# Antibody Fv variants against flagellar protein FlgN

The target was flagellar protein FlgN from Acetobacter.

Target sequence: MSAALSKQEGLILRSFQKVCRVLEKENDFLAELKFQKITDLLPSKQKEIAALEAALVERAKMLAASGQEHTPLPPDVEKAAQDFKAMIATNQVRLQQAIETQNSVIQLILEAAQESVTGYAASGHYVQDHRAQGAMTLRSDV

Starting Fv, with heavy (HC) and light (LC) chains each numbered sequentially: VH: QVQLVESGPGRVKPSQTLSLTCTVSGDSGFFIGVSYNWIRQPAGKELEWIGRIYGPEITSYNPSLKSRVTISVDRSKNEFSLTLNSVTAADTAVYFCGRWNELIHNYYWGQGTLVTVSS VL: AIQMTQSPSTLSASVGDRVTITCRASQDVYKNLAWYQQKPGKAPKLLIYDATRLQSGVPTRFSGSGSGTEFTLTISSLQPDDFASYYCQQKYSPYTFGRGTKVEIK

Predicted starting complex, target first:
């Protein structure tokens, strides 16, 4: 059981690293206005975000089965989560800037992301965003 | 900026069901690592954690309330809810919703809503 | 459930004072403890997580210490904004809170 948990936490760490690599590429493409490359990257972004949530949910199921659902993540995984938070925050800012320039490719990418079932893309906030909150796009929470 | 607002009736009769909804706004939609919590505080008493839902199905409830409590989430509407069955006067409290990210240690709370159980 | 015993229940202090609040868990919770500040009519605000880690945006005059069963929140030099109630919360098992400490103006 603890060996299985440790293995799962290793999978989570690797999943954070994979998502961060995709986000880093997207953030670079956004900064360079390489919108076709952003479109090409979208399937990878959606896949890696879905895998990350699935891995975290699997750990939560293991902990619930053993009655330890409130066990914190190891320090290395927590650091990876903080790095991921920073990457998402940058991504949100750059996506918002691109939308403000009325780029149709970015708008299509954001609409496709809103249709994903993952936590990041399931933000629904692109579809459900209220005008009083401004042009809220796919932003990291926190 | 993320904001949480509790909504529901301010008064519930004894033996009835208390139902509350928490609506999340200003949220970028980042759901990774998020749990949806309900907490209550009777007047002049300590905070009591009611329970949480992590992901679409993983619930954990305060054992003292477990037989009466259901928490659910609709991530597409950015809403989550509390149902507490068979209420008594002891269930009178300010009810807070919480959207807590245990992964990155970010804890958003609603402002609270008073629910009074009285005939 | 893990009981959290918090002391004192009320503490009178002046601006500039060093304030210390303690919390004792009935079982070992390792470093799974948080400290909150709550003002009347408002939701709690997280100050310290993992017993000793300062939350982003919280002034450095707040610090936390301890592990296991004994925990301390310290305000090194009390400011006017710090008159409030303070709660500990253990996060190792189903969450439980201390009864709170009200910090009042002397």
């Amino acid at each position: 059981m603890s060996a299985a948990l440790s293995k799962q936490e290793g999978l989570i760490l690797r999943s954070f690293q994979k998502v961060c690599r995709v986000l880093e590429k997207e953030n670079d493409f956004l900064a360079e206005l390489k919108f076709q490359k952003i479109t090409d990257l979208l399937p990878s972004k959606q896949k890696e975000i879905a895998a990350l949530e699935a891995a975290l949910v699997e750990r939560a199921k293991m902990l619930a089965a053993s009655g330890q659902e409130h066990t914190p993540l190891p320090p290395d995984v927590e650091k990876a989560a903080q790095d991921f938070k920073a990457m998402i925050a940058t991504n949100q800012v750059r996506l918002q800037q691109a939308i403000e320039t009325q780029n149709s490719v970015i708008q299509l990418i954001l609409e496709a992301a809103q249709e994903s079932v993952t936590g990041y893309a399931a933000s629904g906030h692109y579809v459900q965003d209220h005008r009083a909150q401004g042009a809220m796009t796919l932003r990291s929470d926190v | 900026q993320v904001q949480l607002v509790e909504s529901g009736p301010g008064r519930v009769k004894p033996s009835q069901t208390l139902s509350l909804t928490c609506t999340v706004s200003g949220d970028s939609g980042f759901f990774i690592g998020v749990s949806y919590n309900w907490i209550r505080q009777p007047a002049g008493k300590e905070l009591e954690w009611i329970g949480r839902i992590y992901g679409p199905e993983i619930t954990s409830y305060n054992p003292s309330l477990k037989s009466r409590v259901t928490i659910s989430v609709d991530r597409s509407k950015n809403e989550f809810s509390l149902t507490l069955n068979s209420v008594t006067a002891a269930d009178t409290a300010v009810y807070f919703c919480g959207r807590w990210n245990e992964l990155i240690h970010n804890y958003y709370w609603g402002q609270g809503t008073l629910v009074t159980v009285s005939s | 459930a893990i009981q959290m015993t918090q002391s004192p229940s009320t503490l009178s202090a002046s601006v500039g004072d060093r304030v210390t609040i303690t919390c004792r868990a009935s079982q070992d919770v390792y470093k799974n403890l948080a400290w909150y500040q709550q003002k009347p009519g408002k939701a709690p605000k997280l100050l310290i997580y993992d017993a000793t880690r300062l939350q982003s945006g919280v002034p450095t005059r707040f610090s936390g210490s301890g592990s296991g069963t004994e925990f301390t929140l310290t305000i090194s030099s009390l400011q006017p904004d710090d008159f409030a109630s303070y709660y500990c919360q253990q996060k190792y098992s189903p969450y439980t809170f201390g009864r709170g400490t009200k910090v009042e103006i002397k």

All structures and binding effects were model predictions, and experiments might show otherwise.

## HC Y108W and LC Y92F

HC Tyr108 in CDR-H3 had no steady target contact, while LC Tyr92 in CDR-L3 grazed FlgN Gln68 and His70. Substituting both was predicted to weaken binding, so the starting design remained the parent. LC Phe92 rested against FlgN His70, but HC Trp49 lost that residue and HC Arg52 lost its hydrogen bond to the target's Glu69 backbone. These losses may have outweighed the new packing.

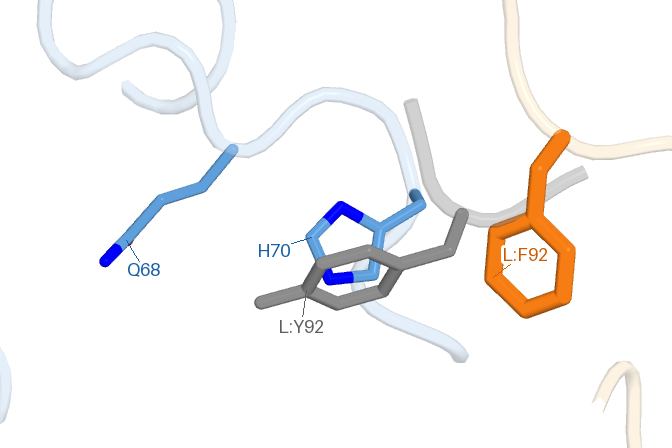
LC Y92F beside FlgN Gln68 and His70, with the old side chain gray, the new one orange and target residues blue. Only one of the repeated predictions is pictured each time, with dashes for its possible hydrogen bonds; a bond that most other predictions lack is treated as absent in the text.

## HC G33N and LC R53N

Asparagine replaced both HC Gly33 in CDR-H1, which lacked a steady contact, and LC Arg53 in CDR-L2, which brushed FlgN Glu78. Computed binding fell sharply, and the parent was retained. The complex could not be modelled reliably, leaving the cause uncertain, although a side chain at the glycine position might have distorted the loop.

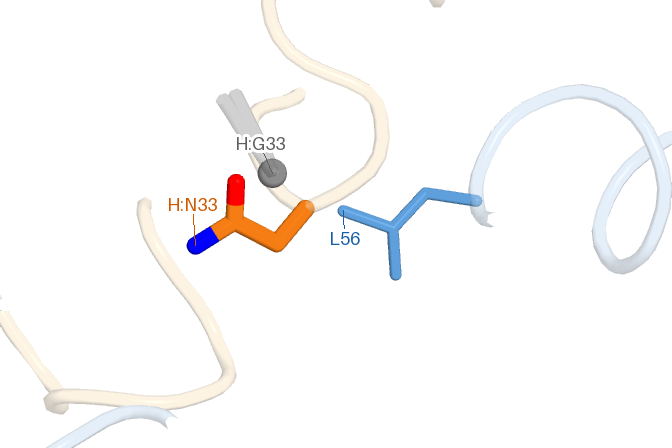
HC G33N, overlaid on the parent's pose, near FlgN Leu56.

## HC G26R and HC Y54W

This candidate altered HC Gly26 in CDR-H1, which had no consistent partner, and HC Tyr54 in CDR-H2, which lay against Val57 and Ala60 on a target helix. The pair was predicted to destabilize the complex greatly and was dropped. No dependable pose emerged. Tryptophan may have been too bulky for that helical surface, but its effect was not separated from the arginine's.

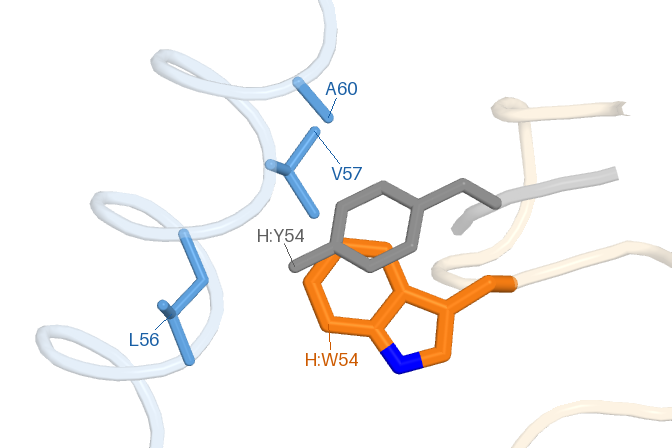
HC Y54W with FlgN Leu56, Val57 and Ala60.

## HC R99H and HC L103M

In CDR-H3, HC Arg99 formed a salt bridge with FlgN Asp141, and HC Leu103 nestled among the target's Phe16, Leu56, Leu73 and Ala81. Changing them together was predicted to be highly deleterious, and neither change was kept. The candidate's placement was uncertain. Losing the charge or the fit of the branched leucine could each have been responsible.

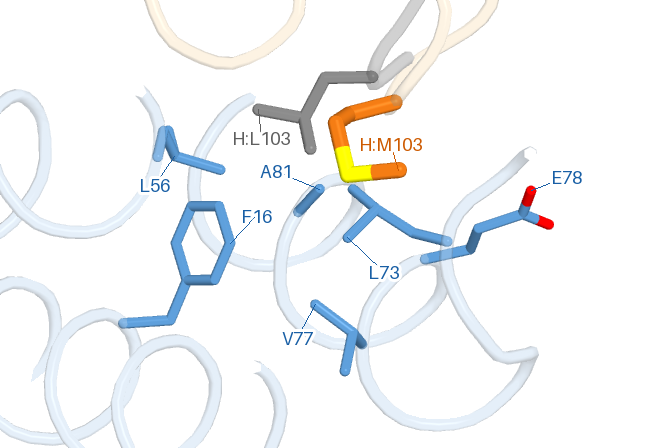
HC L103M, superimposed on the parent's pose, among FlgN Phe16, Leu56, Leu73, Val77, Glu78 and Ala81.

## HC Y54N

Here HC Tyr54, the ring covering FlgN Val57 and Ala60, was the only residue changed. Computed binding dropped steeply, so tyrosine stayed. Although no trustworthy pose was obtained, the small, polar asparagine probably could not replace the ring's broad contact with these nonpolar residues.

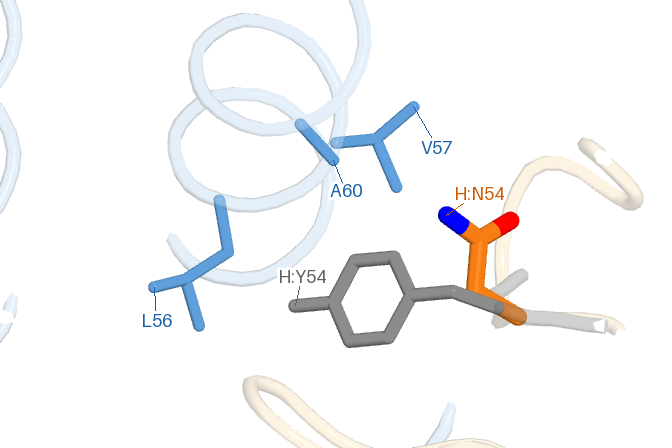
HC Y54N, laid onto the parent's pose, with FlgN Leu56, Val57 and Ala60.

## HC G26Y and HC S28H

Larger side chains entered CDR-H1 at HC Gly26, which lacked a steady partner, and HC Ser28, which touched FlgN Arg139. The result was predicted to be neutral, leaving the parent in place. HC Tyr26 found no lasting contact, and HC His28 only skimmed FlgN Ala135, Leu138 and Arg139. The pose shifted and HC Ser60 lost its hydrogen bond to FlgN Glu69, yet both substituted positions appeared peripheral.

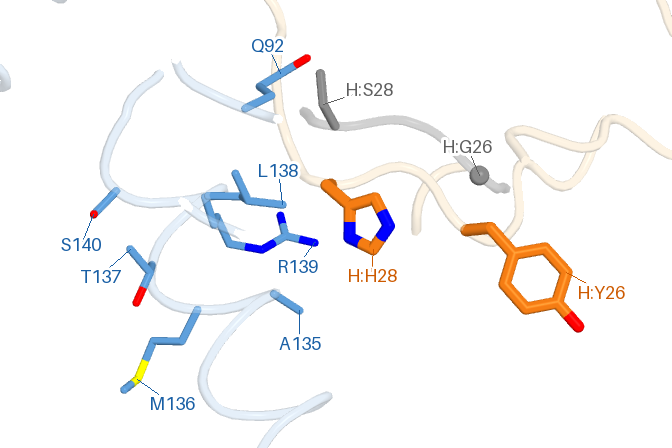
HC S28H and G26Y with FlgN Gln92 and Ala135 through Ser140.

## HC F30N and LC P94A

HC Phe30 in CDR-H1 leaned on FlgN Phe84, whereas LC Pro94 in CDR-L3 scarcely reached FlgN His70. Their joint substitution was predicted to strengthen binding, and this candidate became the parent.

In a shifted pose, HC Asn30 met FlgN Val142 and LC Ala94 lightly touched FlgN Glu69. HC Ile32 took over the packing against FlgN Phe84, HC Arg52 gained a salt bridge to FlgN Glu69, and LC Asp50 no longer lay near the like-charged FlgN Glu78. Some packing on the target's His70 and Pro72 was lost. Better charge pairing plausibly contributed, but neither substitution could be credited alone.

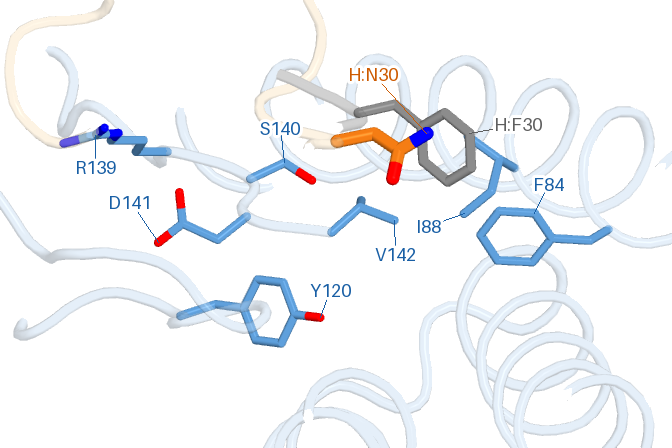
HC F30N with FlgN Phe84, Ile88, Tyr120 and Arg139 through Val142.

## HC I104F

HC Ile104 in CDR-H3 sat against FlgN Lys85. Phenylalanine at this position was predicted to stabilize the complex and was carried forward. The ring kept the lysine contact and also reached FlgN Phe84, although HC Glu102 lost contact with FlgN His70. The benefit probably came from a larger nonpolar surface spanning an aromatic neighbour and the lysine's aliphatic stem.

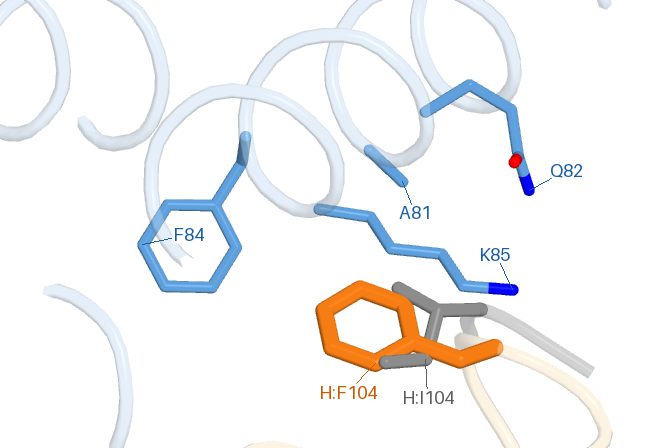
HC I104F beside FlgN Ala81, Gln82, Phe84 and Lys85.

## HC F31K

Lysine replaced HC Phe31, a CDR-H1 residue then in marginal contact with FlgN Glu53 and Val142. Computed binding hardly moved, and the parent stood. The lysine only grazed FlgN Glu53 and formed no salt bridge, suggesting that a nearby opposite charge was insufficient.

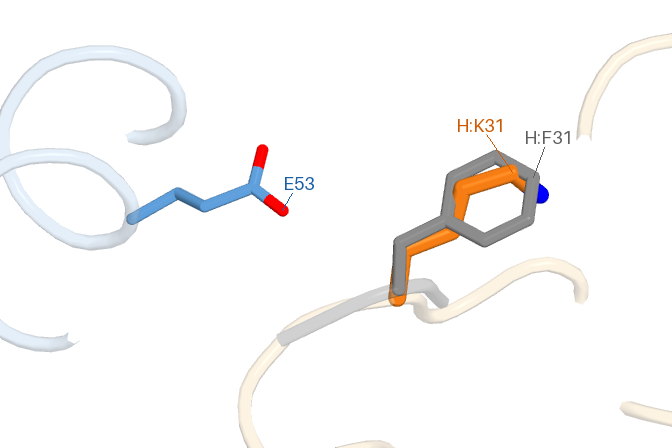
HC F31K near FlgN Glu53.

## HC N30W and HC F104Q

HC Asn30 held FlgN Val142 through packing and a backbone hydrogen bond, while HC Phe104 covered FlgN Phe84 and Lys85. Replacing both was predicted to weaken binding severely, and the candidate was set aside. HC Trp30 reached FlgN Phe84, Ile88 and Tyr120, and HC Gln104 made a backbone hydrogen bond with FlgN Lys85. However, the pose moved and LC Lys91 lost its backbone bond to FlgN His70. Either the missing phenyl ring or displacement by tryptophan might explain the decline.

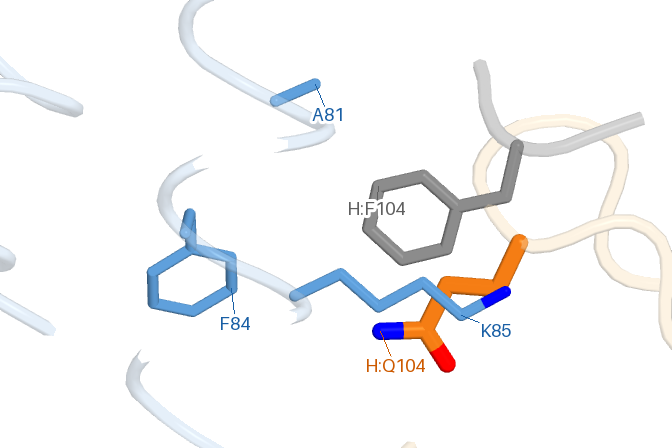
HC F104Q with FlgN Ala81, Phe84 and Lys85.

## HC N30I

HC Asn30, the partner of FlgN Val142, was next changed to isoleucine. Predicted binding was essentially unchanged, so asparagine remained. As the pose adjusted, isoleucine settled against FlgN Ile88, apparently trading one interaction for another of similar value.

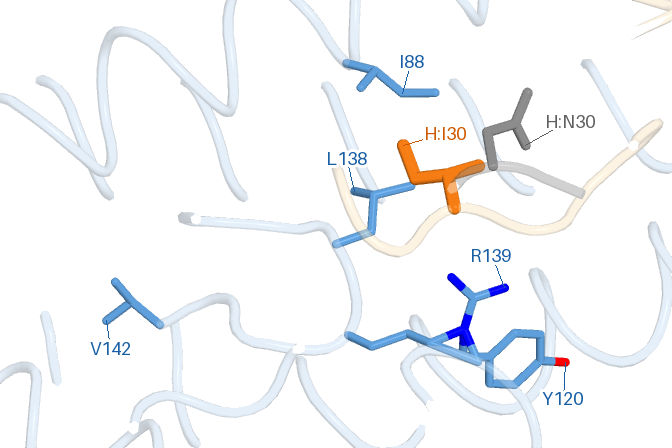
HC N30I with FlgN Ile88, Tyr120, Leu138, Arg139 and Val142.

## HC S28G

In the parent, HC Ser28 hydrogen-bonded to FlgN Gln92. Removing its side chain was predicted to be neutral, and the change was not adopted. Glycine made only glancing contact with FlgN Gln92 and Val142, and HC Asn30 lost its packing on the latter. These interactions therefore seemed to contribute little.

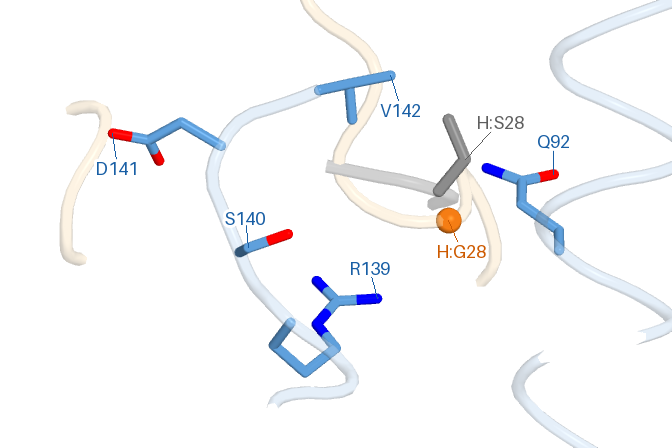
HC S28G with FlgN Gln92 and Arg139 through Val142.

## HC R52N and HC F104T

HC Arg52 in CDR-H2 engaged both the backbone and the carboxylate of FlgN Glu69, and HC Phe104 lay across FlgN Phe84 and Lys85. With smaller polar residues at both sites, computed binding went far down and the parent was kept. No reliable arrangement was found, possibly because anchors on a target loop and a target helix were removed together.

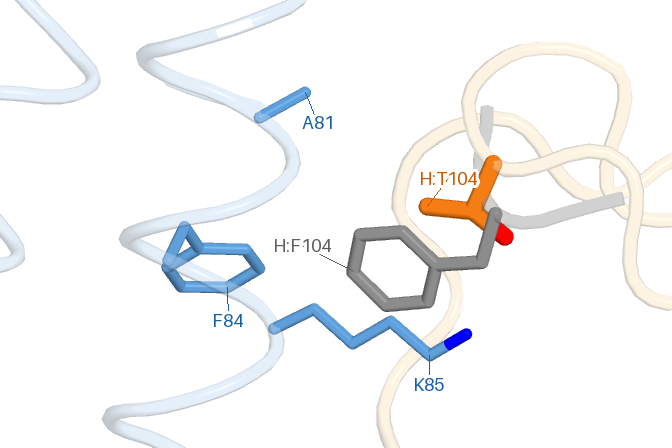
HC F104T, overlaid on the parent's pose, with FlgN Ala81, Phe84 and Lys85.

## HC F31Y and LC Y95W

This candidate enlarged HC Phe31, which brushed FlgN Glu53 and Val142, and LC Tyr95 in CDR-L3, which rested on FlgN Glu69. The combination was predicted to be beneficial and became the parent. HC Tyr31 packed against FlgN Ile49 and Glu53, while LC Trp95 preserved the contact with FlgN Glu69. HC Tyr54, Ile58 and Leu103 each gave up some packing. Closer helix contact by tyrosine may have helped, though the tryptophan's share was unresolved.

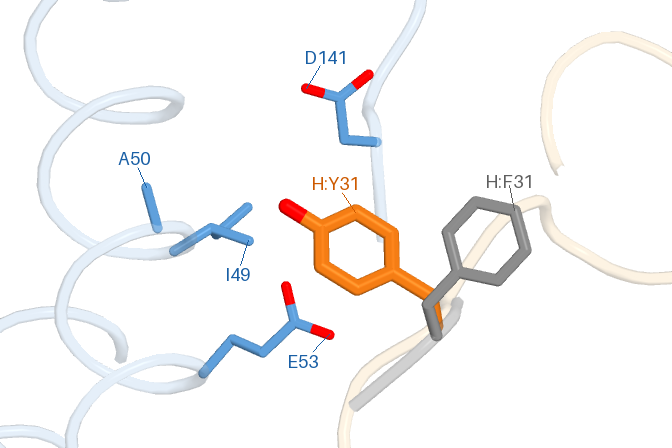
HC F31Y with FlgN Ile49, Ala50, Glu53 and Asp141.

## LC N32D and LC K91D

LC Asn32 in CDR-L1 and LC Lys91 in CDR-L3 both contacted FlgN His70, the lysine also through a backbone hydrogen bond. Aspartates at these sites were predicted to destabilize the complex markedly and were discarded. In the altered pose, LC Asp32 hardly reached the histidine, LC Asp91 had no steady partner, and HC Arg52 and Ser60 lost their bonds to FlgN Glu69. The added negative charge may have repelled that glutamate.

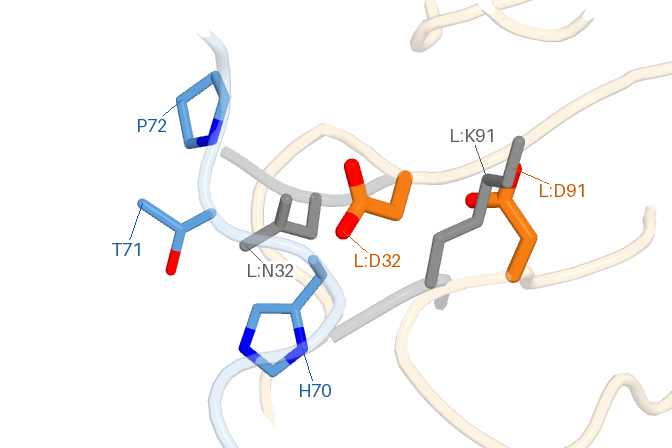
LC N32D and K91D with FlgN His70, Thr71 and Pro72.

## HC F104Y and LC N32V

HC Phe104, against FlgN Phe84 and Lys85, received a hydroxyl, and LC Asn32, against FlgN His70, became valine. A large loss of binding was predicted, so the parent was retained. Without a credible pose, contacts could not explain the result. Burying the hydroxyl or losing the polar amide might have been costly.

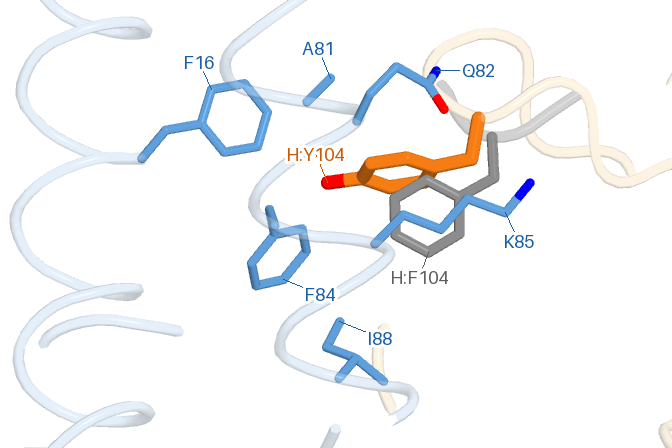
HC F104Y, superimposed on the parent's pose, with FlgN Phe16, Ala81, Gln82, Phe84, Lys85 and Ile88.

## The resulting design

The best candidate combined HC F30N, F31Y and I104F with LC P94A and Y95W, and was predicted to bind far better than the starting Fv.

Final sequence: VH: QVQLVESGPGRVKPSQTLSLTCTVSGDSGNYIGVSYNWIRQPAGKELEWIGRIYGPEITSYNPSLKSRVTISVDRSKNEFSLTLNSVTAADTAVYFCGRWNELFHNYYWGQGTLVTVSS VL: AIQMTQSPSTLSASVGDRVTITCRASQDVYKNLAWYQQKPGKAPKLLIYDATRLQSGVPTRFSGSGSGTEFTLTISSLQPDDFASYYCQQKYSAWTFGRGTKVEIK

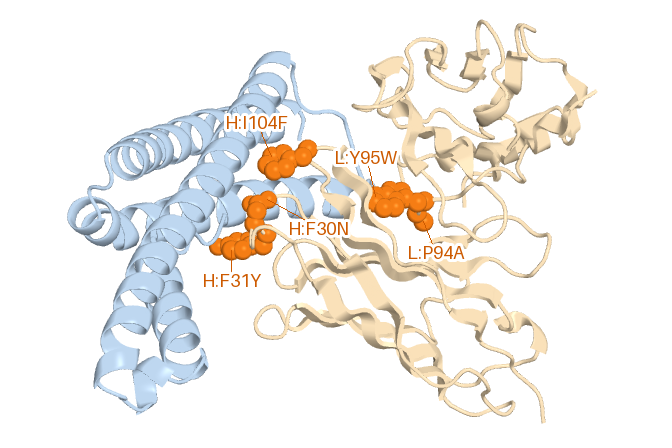
The final complex, with FlgN pale blue, the Fv pale orange and side chains differing from the start as orange spheres.

## What the predictions favored

The confidently modelled interface favored nonpolar packing on the FlgN helices. Aliphatic HC Ile32 met the target's Ile49, Leu52, Glu53 and Phe84, and HC Leu103 met its Phe16 and Leu56. Among the aromatic residues, single substitutions supported HC Phe104 against FlgN Phe84 and Lys85, and HC Tyr54 against FlgN Ala60. HC Tyr31 and LC Trp95 were supported only as a pair.

The target loop from Gln68 to Pro72 suited polar partners. HC Arg52 supplied a positive charge and HC Ser60 a hydrogen bond for FlgN Glu69, while LC Lys91 and Tyr92 paired with the loop's backbone. Elsewhere, framework HC Arg75 formed a salt bridge with FlgN Glu53. HC positions 28, 30 and 31 tolerated varied side chains.

The predictions argued most directly against a small polar residue at HC 54. With less certainty, because the substitutions came in pairs, they also disfavored tryptophan there, polar groups at HC 104, replacement of HC Gly33, Arg52 or Leu103, and acidic residues at LC 32 and 91.